The target is a gamma-glutamylcyclotransferase family protein from Aestuariivivens sediminis.

Target sequence: MHSTNYLFVYGTLLSDVNNAMSKFLETHSEYVGKGYFPGKLYMVDWYPGAIAIKQGKNKVFGRIYRMSNAQKVLEVLDGYEGIDEGLYKRHIMEVFLESKTVYNCWVYLYNQPITDLEQIQSGDFLNP

Starting antibody Fv, numbered sequentially along each chain: VH: QVQLVQSGAEVKKPGSSVKVSCKASGYTFSQDITHWVRQAPGQGLEWMGVIFPHSGITDYNQRFKGRVTITADESTSTAYMELSSLRSEDTAVYYCARGNYRTNYLDYWGQGTLVTVSS VL: DIVMTQTPLSLSVTPGQPASISCRSSRSFENIIQQYFLHWYLQKPGQSPQLLIYKASERYIGVPDRFSGSGSGTDFTLKISRVEAEDVGVYYCSQEFPDPPTFGQGTKLEIK

Predicted structure:
Amino acid sequence: MHSTNYLFVYGTLLSDVNNAMSKFLETHSEYVGKGYFPGKLYMVDWYPGAIAIKQGKNKVFGRIYRMSNAQKVLEVLDGYEGIDEGLYKRHIMEVFLESKTVYNCWVYLYNQPITDLEQIQSGDFLNP
Amino acid sequence: QVQLVQSGAEVKKPGSSVKVSCKASGYTFSQDITHWVRQAPGQGLEWMGVIFPHSGITDYNQRFKGRVTITADESTSTAYMELSSLRSEDTAVYYCARGNYRTNYLDYWGQGTLVTVSS
Amino acid sequence: DIVMTQTPLSLSVTPGQPASISCRSSRSFENIIQQYFLHWYLQKPGQSPQLLIYKASERYIGVPDRFSGSGSGTDFTLKISRVEAEDVGVYYCSQEFPDPPTFGQGTKLEIK
């Protein structure tokens, strides 16, 4: 899988945050639904970071959006997520809805050491 | 080392426009965000807006109703704030401030630019 | 917009005595993550504002330990255990969740 129009967000891009970037995403995409992927969520600083973990019961919860122009949207978000500095990395992952529907979504995964970070046990940034 | 240096004080007539500059040094300007905050004489702080210099994405306080335009020039590491249709109530010190990369707090502030609007 | 209400608006303190400034939000900060968006700034006479406390309770680098922040829900407090002459200025609380960012009216601290 090399491209998709779907994006899964779990942190400061959630519309509830209502900052300039979450508003940008909201106006350039359509909300699809709530979803999750197998992984762990950590508090990096004032923002979260997730890692993918195939084993275990931990889930990272968030929302799926369909981008109207994936190339343009991802170009903006890559800058915000610090891809060039290696802060986050972007991967296509299977994201699961409660309905059991699966979407292949772009996901920004944390790309720095997690050793000293506190885990958000709920896996849900808005409901830790 | 982190430094934000603003353009000098200005005196303007009502109905005109002002453009304040904010030159950044000591950090990678394009990777951080720049806010503008003003302070009328004897008054508190009022957030005006923000720019993400890399993408050019902006957001503005609705109280200004389209009178504010924030821009950035990555090649000179300079942000600009333009306020149009000036009124006497716009007399204030205008600050630029750096948000840390993806931050929600303002850790470095410019020295401020006094804009006086007098008839 | 979220209104941040500070009390008192003016405070006159004898050097060495404690000071306390309250900040009340029109919105409840429902959990610790949301409190990460509440900050305190100090504007000394003739200077630009400077970050003092971030994430409700964390001292910014170089801030003396006589300053502390606390609170939850709608009520937040900045305390100075022993006021010094260099602490004179106007203190502002702020919030940035949700946008737009808003500041309290300010509390002017003076030495008696």
């Amino acid at each position: 899988m090399h491209s998709t129009n779907y994006l899964f967000v779990y942190g400061t891009l959630l519309s509830d945050v209502n900052n300039a970037m979450s508003k940008f995403l909201e106006t350039h995409s359509e909300y699809v639904g709530k979803g999750y992927f197998p992984g762990k969520l950590y508090m990096v600083d004032w923002y979260p970071g997730a890692i993918a973990i195939k084993q275990g019961k931990n889930k990272v919860f968030g929302r799926i959006y369909r981008m109207s122009n994936a190339q343009k949207v991802l170009e903006v978000l890559d800058g915000y997520e610090g891809i060039d500095e290696g802060l986050y990395k972007r991967h296509i992952m299977e994201v699961f809805l409660e309905s059991k529907t699966v979407y292949n979504c772009w996901v920004y995964l944390y790309n720095q050491p997690i050793t000293d970070l506190e885990q958000i046990q709920s896996g849900d940034f808005l409901n830790p | 080392q982190v430094q934000l240096v603003q353009s000098g004080a200005e005196v303007k007539k009502p109905g005109s426009s002002v453009k304040v500059s904010c030159k950044a040094s000591g950090y990678t300007f394009s990777q951080d965000i720049t806010h503008w905050v003003r302070q009328a004489p004897g008054q508190g702080l009022e957030w005006m807006g923000v720019i993400f210099p890399h993408s050019g994405i902006t957001d503005y306080n609705q109280r200004f109703k389209g009178r504010v335009t924030i821009t950035a020039d990555e090649s000179t590491s300079t942000a600009y704030m333009e306020l149009s249709s000036l009124r006497s109530e716009d007399t204030a010190v205008y600050y630029c401030a750096r948000g840390n990369y993806r931050t929600n707090y303002l850790d470095y502030w410019g020295q401020g630019t006094l804009v006086t609007v007098s008839s | 917009d979220i209104v941040m209400t500070q009390t008192p608006l003016s405070l006159s303190v004898t050097p060495g005595q404690p000071a306390s400034i309250s900040c009340r939000s029109s919105r409840s900060f429902e959990n610790i993550i949301q409190q990460y968006f509440l900050h305190w700034y100090l504007q000394k006479p003739g200077q630009s504002p400077q970050l003092l406390i971030y994430k409700a309770s964390e001292r910014y680098i170089g801030v003396p330990d006589r300053f502390s922040g606390s609170g939850s829900g709608t009520d937040f407090t900045l305390k100075i255990s022993r006021v010094e002459a260099e602490d004179v200025g106007v203190y502002y609380c702020s919030q940035e969740f949700p946008d737009p960012p808003t500041f309290g009216q300010g509390t002017k601290l003076e030495i008696k």

Every structure and binding outcome here is computed, and none is measured.

Flagging heavy-chain R to V at position 102 with light-chain Y to K at position 36: probably far looser than the starting template. In CDR-H3, R102 hydrogen-bonds through its backbone to target W46 and rests against Y47, while Y36 in CDR-L1 lies on target M43 and W46. The mutant has no reliable modelled placement, so disruption around W46 is only a plausible explanation.

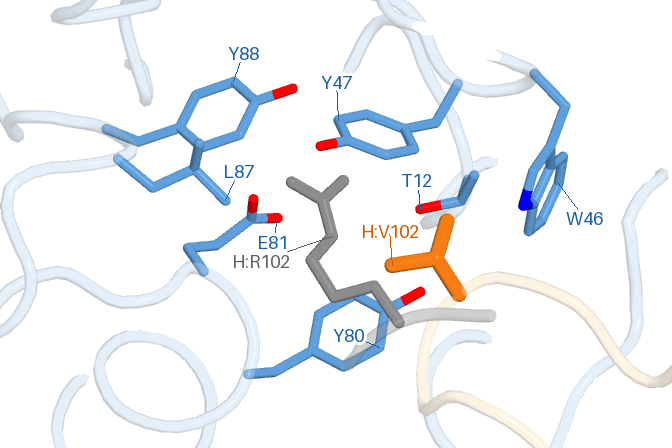
Heavy-chain R102V near target W46, Y47 and E81, with the old side chain gray, the new one orange and target residues blue. Throughout, dashed lines are the polar contacts of just the one model drawn; only those that persist from model to model count as bonds in the text.

The variant with heavy-chain Y to H at position 101 and light-chain I to H at position 32 is a keeper, predicted to bind better. Y101 leans on target Y80 and L87, whereas H101 hydrogen-bonds to the Y80 backbone. Light-chain I32 has no steady partner, but H32 bonds to the target's F125 backbone and touches P128. Histidine's compact, polar ring seems to suit exposed backbone, though either mutation could drive the gain.

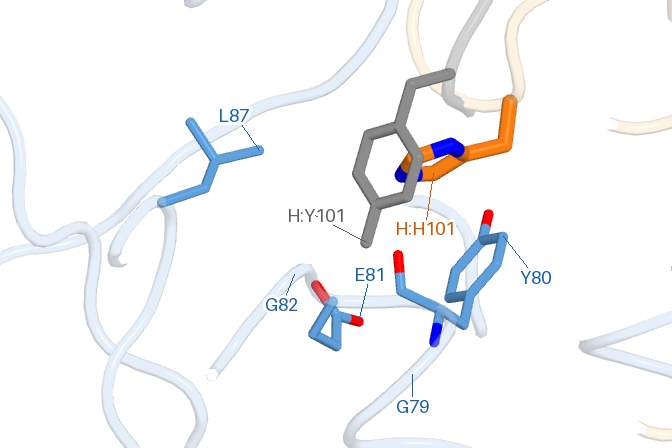
Heavy-chain Y101H beside target Y80 and L87.

With that new template as the baseline, heavy-chain S to Y at position 55, T to V at 58 and D to E at 59 sharply lower predicted affinity. In the template's CDR-H2, S55 touches target V76, T58 grazes A20, and D59 salt-bridges to K23. The mutant cannot be placed confidently, leaving the cause unresolved.

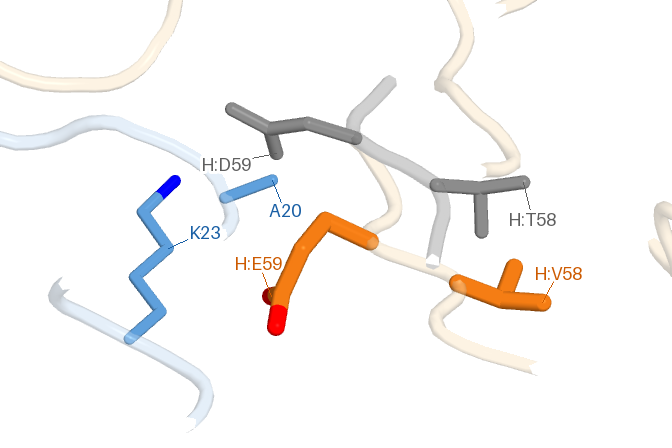
Heavy-chain D59E and T58V near target A20 and K23.

Here's what heavy-chain S to F at position 55, plus light-chain E to L at 30 and D to E at 99, do: they raise predicted affinity and join the template. F55 extends serine's contact with target V76 to E75. L30 settles against target L126, which glutamate only brushes, a sensible hydrophobic pairing. In CDR-L3, the longer E99 keeps the salt bridge to target K23 while reaching N19 and the A20 backbone.

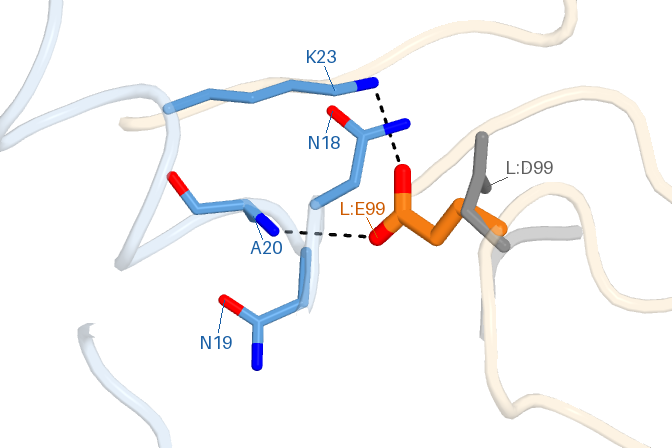
Light-chain D99E near target N19, A20 and K23.

Flagging heavy-chain D to E at position 59 and N to S at 104, with light-chain L to F at 30: probably looser than the template. E59 still pairs with target K23 but leaves A20, and the shorter S104 loses asparagine's contact with W46. Heavy-chain R102 also loses a bond to the target's Y80 backbone. F30 adds contact with target D16, apparently too little to compensate.

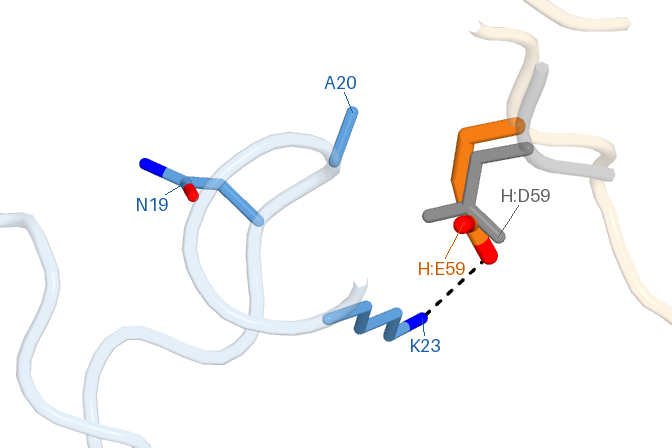
Heavy-chain D59E beside target A20 and K23.

The candidate with heavy-chain D to Y at position 59, and light-chain F to Y at 29 and L to G at 30, is dropped, predicted to bind far worse. No trustworthy pose emerges. Tyrosine cannot replace D59's salt bridge to target K23, glycine has no side chain to cover L126, and position 29 gains a hydroxyl where it meets target D16. Any of these could matter.

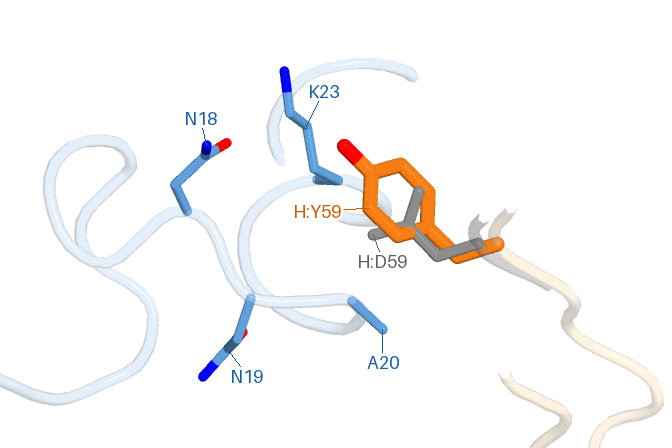
Heavy-chain D59Y near target A20 and K23.

Against the same template, heavy-chain T to K at position 103 and light-chain F to L at 97 lower predicted affinity. T103 only skims target W46, while K103 gains a salt bridge to D45. Light-chain 97 shifts from target V17 to W46. Elsewhere, light-chain L30 leaves target L126 and H32 leaves P128, so rearrangement may cancel the benefit of the new charge pair.

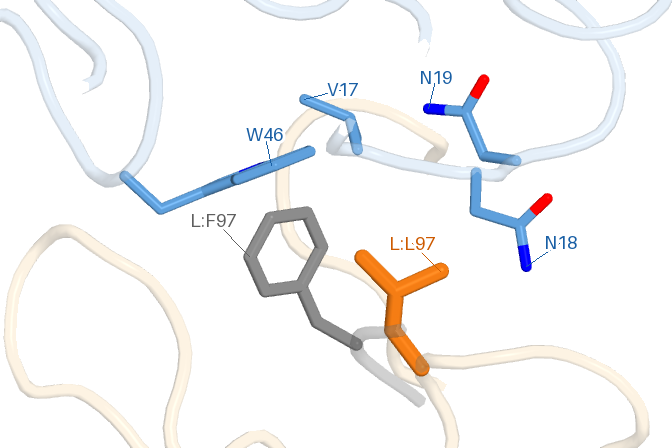
Light-chain F97L near target V17 and W46.

Here's what heavy-chain H to R at position 54 and T to K at 103, with light-chain Y to L at 36, do: they raise predicted affinity, and all are carried forward. R54 turns an idle CDR-H2 position into a salt bridge with target D84, and neighbouring F55 picks up Y80. L36 keeps tyrosine's contact with target W46 but gives up D45. K103 merely grazes W46 here, so the added contacts in CDR-H2 are the likelier explanation.

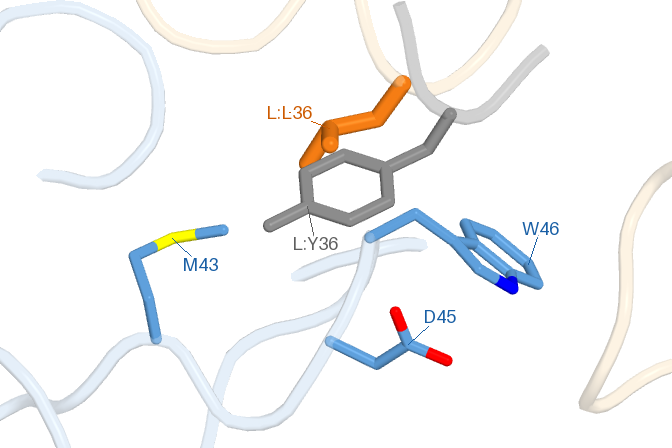
Light-chain Y36L near target D45 and W46.

Flagging heavy-chain H to W at position 101 and R to L at 102, with light-chain E to S at 99: probably looser than the template. W101 still touches target Y80 but lacks histidine's hydrogen bond. L102 retains target W46 and Y47 but loses L87, and heavy-chain R54 parts from D84. S99 trades target N19 for backbone-mediated bonds to V17 and N18, which seemingly cannot offset those losses.

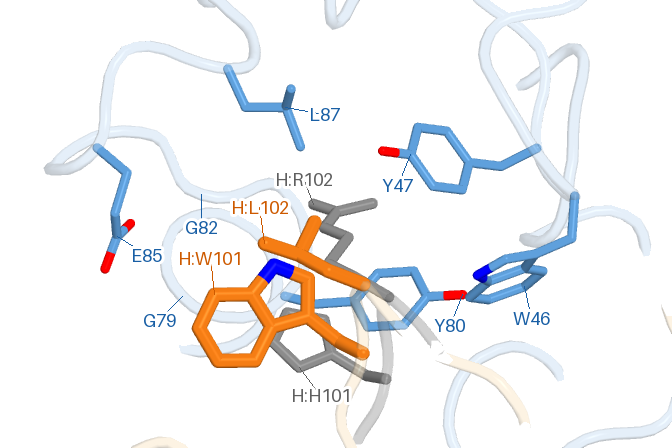
Heavy-chain R102L and H101W near target Y47, Y80 and L87.

The variant with heavy-chain D to N at position 59 and N to S at 104, plus light-chain L to R at 30, is rejected, with far weaker predicted binding. It has no dependable pose. Chemically, it neutralizes the partner of target K23, shortens a side chain touching W46 and puts a charge beside hydrophobic L126.

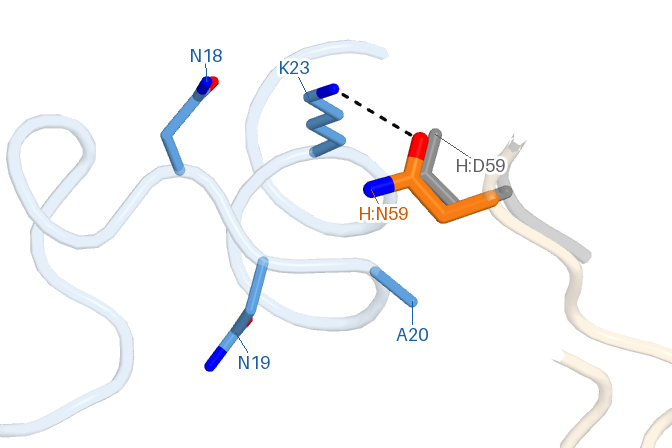
Heavy-chain D59N near target A20 and K23.

Relative to the template, heavy-chain D to E at position 59 and K to E at 103, with light-chain E to W at 99, greatly lower predicted affinity. E59 loses the salt bridge to target K23, and E103 sits close to target D45, where like charges should repel. W99 spreads from target N19 onto N18 and A20, but that extra surface does not rescue the candidate.

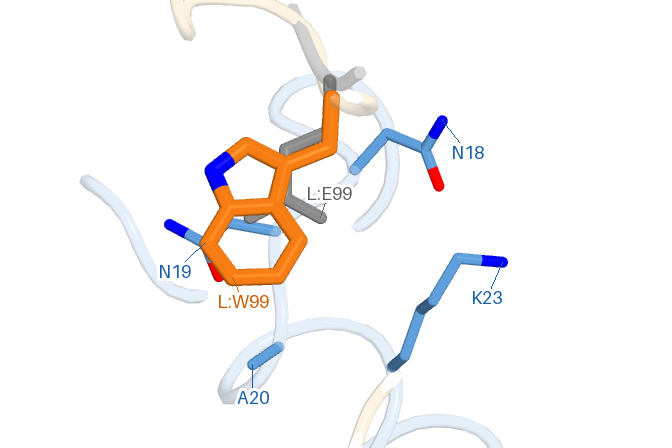
Light-chain E99W beside target N18, N19 and A20.

Here's what light-chain F to V at position 37 and F to L at 97 do: they raise predicted affinity, giving a new template. V37 stays on target W46, and L97 now touches both V17 and W46. Light-chain I33 also reaches W46, H32 reaches M43, and heavy-chain D59 bonds to the target's A20 backbone, although the R54 bridge and F55's contact with Y80 disappear. Smaller side chains may let W46 nestle in better. Since L97 features in an earlier loss, its value probably depends on its surroundings.

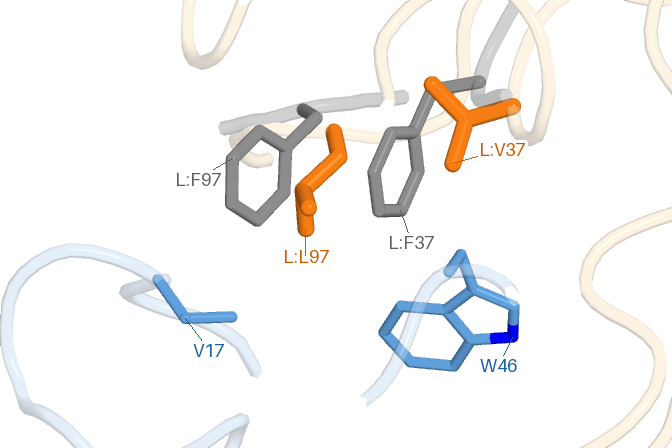
Light-chain F97L and F37V near target V17 and W46.

Flagging heavy-chain D to Y at position 32 with light-chain P to D at 98: probably looser than the template. Heavy-chain 32, in CDR-H1, has no steady contact either way. P98 brushes target V17, and D98 only skims D16, V17 and N18. Heavy-chain D59 loses its bond to target A20, perhaps because removing a rigid proline alters CDR-L3 nearby.

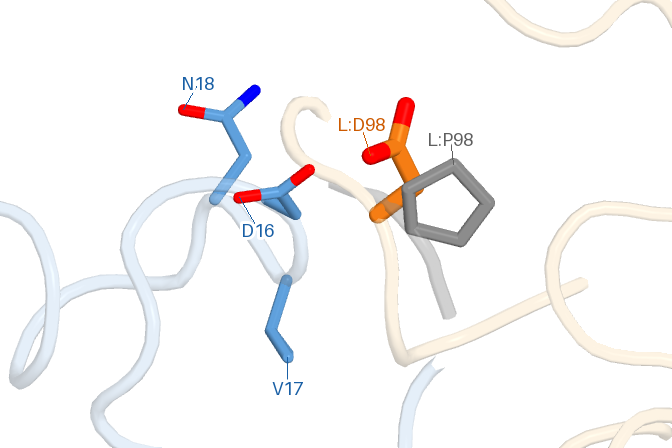
Light-chain P98D near target D16, V17 and N18.

The candidate with heavy-chain R to V at position 102 and light-chain L to F at 97 is discarded, predicted to bind worse. F97 touches target V17 and W46 just as leucine does. V102 keeps the backbone bond to target W46 and contact with Y47, but forfeits L87, the bond to Y80's backbone and a salt bridge to E81. Losing arginine's reach and charge is the likelier cause.

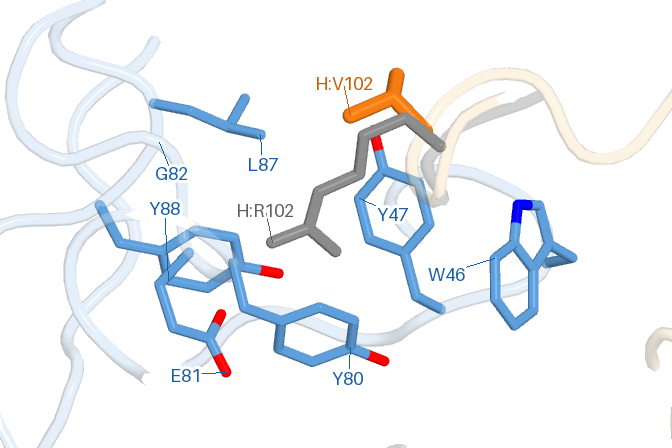
Heavy-chain R102V near target Y80, E81 and L87.

Taking the template as the baseline, heavy-chain N to D at position 100, with light-chain Q to I at 35 and P to D at 98, lowers predicted affinity substantially. The first two positions make no steady target contact before or after. D98 gains a hydrogen bond to target N18, while heavy-chain D59 again loses its A20 bond. The contacts don't explain a drop this large.

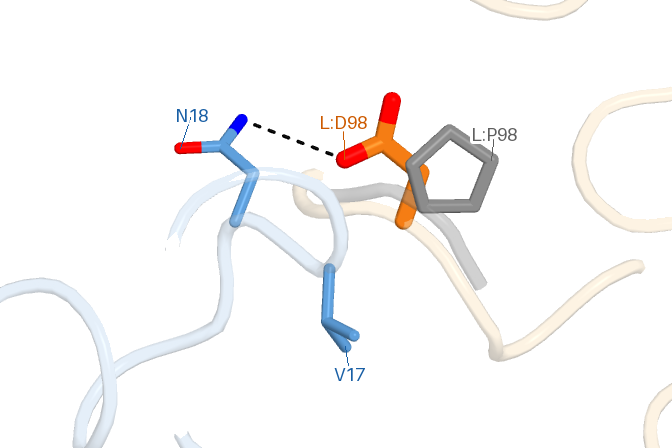
Light-chain P98D beside target V17 and N18.

Here's what heavy-chain S to R at position 30 and light-chain P to D at 98 do: they lower predicted affinity. Neither S30 nor R30 engages the target, and D98 stays marginal near V17 and N18. Heavy-chain R54 bridges to target D84 and E85, yet D59 loses its A20 bond and its close fit against K23. Those extra salt bridges appear insufficient.

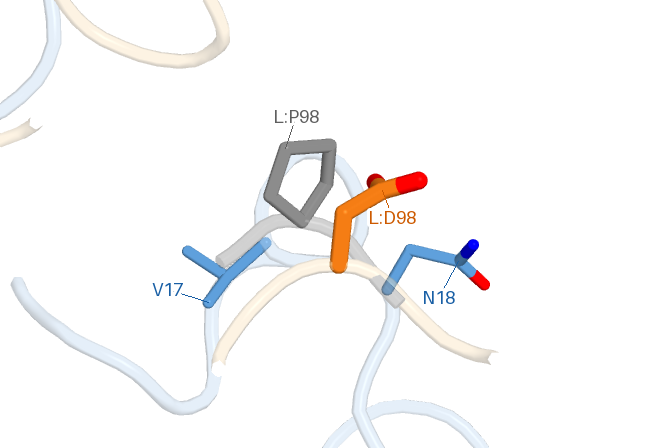
Light-chain P98D near target V17 and N18.

Flagging heavy-chain Q to D at position 31 and Y to R at 105, with light-chain P to D at 98: probably looser than the template. Both heavy-chain positions lack steady contacts before and after, and D98 only grazes target V17 and N18. Light-chain I33 leaves target W46, and heavy-chain D59's bond to A20 goes again. Every D98 candidate loses that bond, which implicates the proline's removal without isolating it.

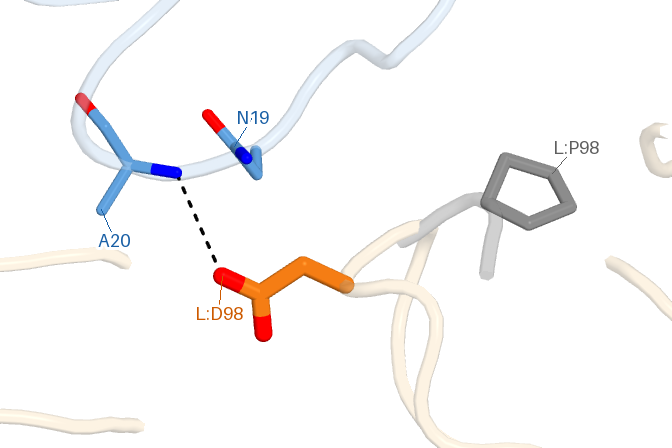
Light-chain P98D near target N19 and A20, with the old binder laid onto the new pose.

The best design is the template that takes in light-chain V37 and L97, predicted to bind far better than the start. It also carries heavy-chain R54, F55, H101 and K103, and light-chain L30, H32, L36 and E99.

Its sequence: VH: QVQLVQSGAEVKKPGSSVKVSCKASGYTFSQDITHWVRQAPGQGLEWMGVIFPRFGITDYNQRFKGRVTITADESTSTAYMELSSLRSEDTAVYYCARGNHRKNYLDYWGQGTLVTVSS VL: DIVMTQTPLSLSVTPGQPASISCRSSRSFLNHIQQLVLHWYLQKPGQSPQLLIYKASERYIGVPDRFSGSGSGTDFTLKISRVEAEDVGVYYCSQELPEPPTFGQGTKLEIK

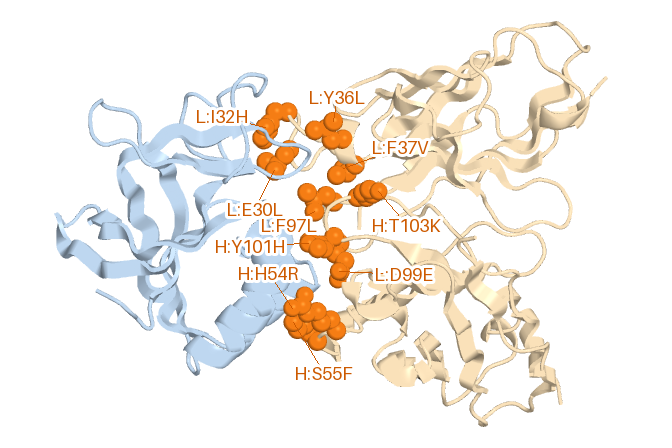
The final complex, with the target pale blue, the binder pale orange and side chains that differ from the start as orange spheres.

For this target, the predictions favor surrounding W46 with aliphatic side chains at light-chain 33, 36, 37 and 97, alongside heavy-chain N104. They favor hydrophobic cover from heavy-chain F52, F55 and I57 over the target's helical A20, M21, F24 and V76, and from light-chain L30 over F125 and L126. Histidines at heavy-chain 101 and light-chain 32 suit the exposed backbone of target Y80 and F125.

The favored charge pairs are heavy-chain D59 and light-chain E99 with target K23, heavy-chain R102 with E81, and light-chain K55 with D45. Avoid replacing heavy-chain D59, even with glutamate, shortening heavy-chain R102 or N104, putting an acid at heavy-chain 103 beside target D45, or swapping light-chain P98 for aspartate. Because every candidate combines mutations, these preferences are inferred from patterns across them.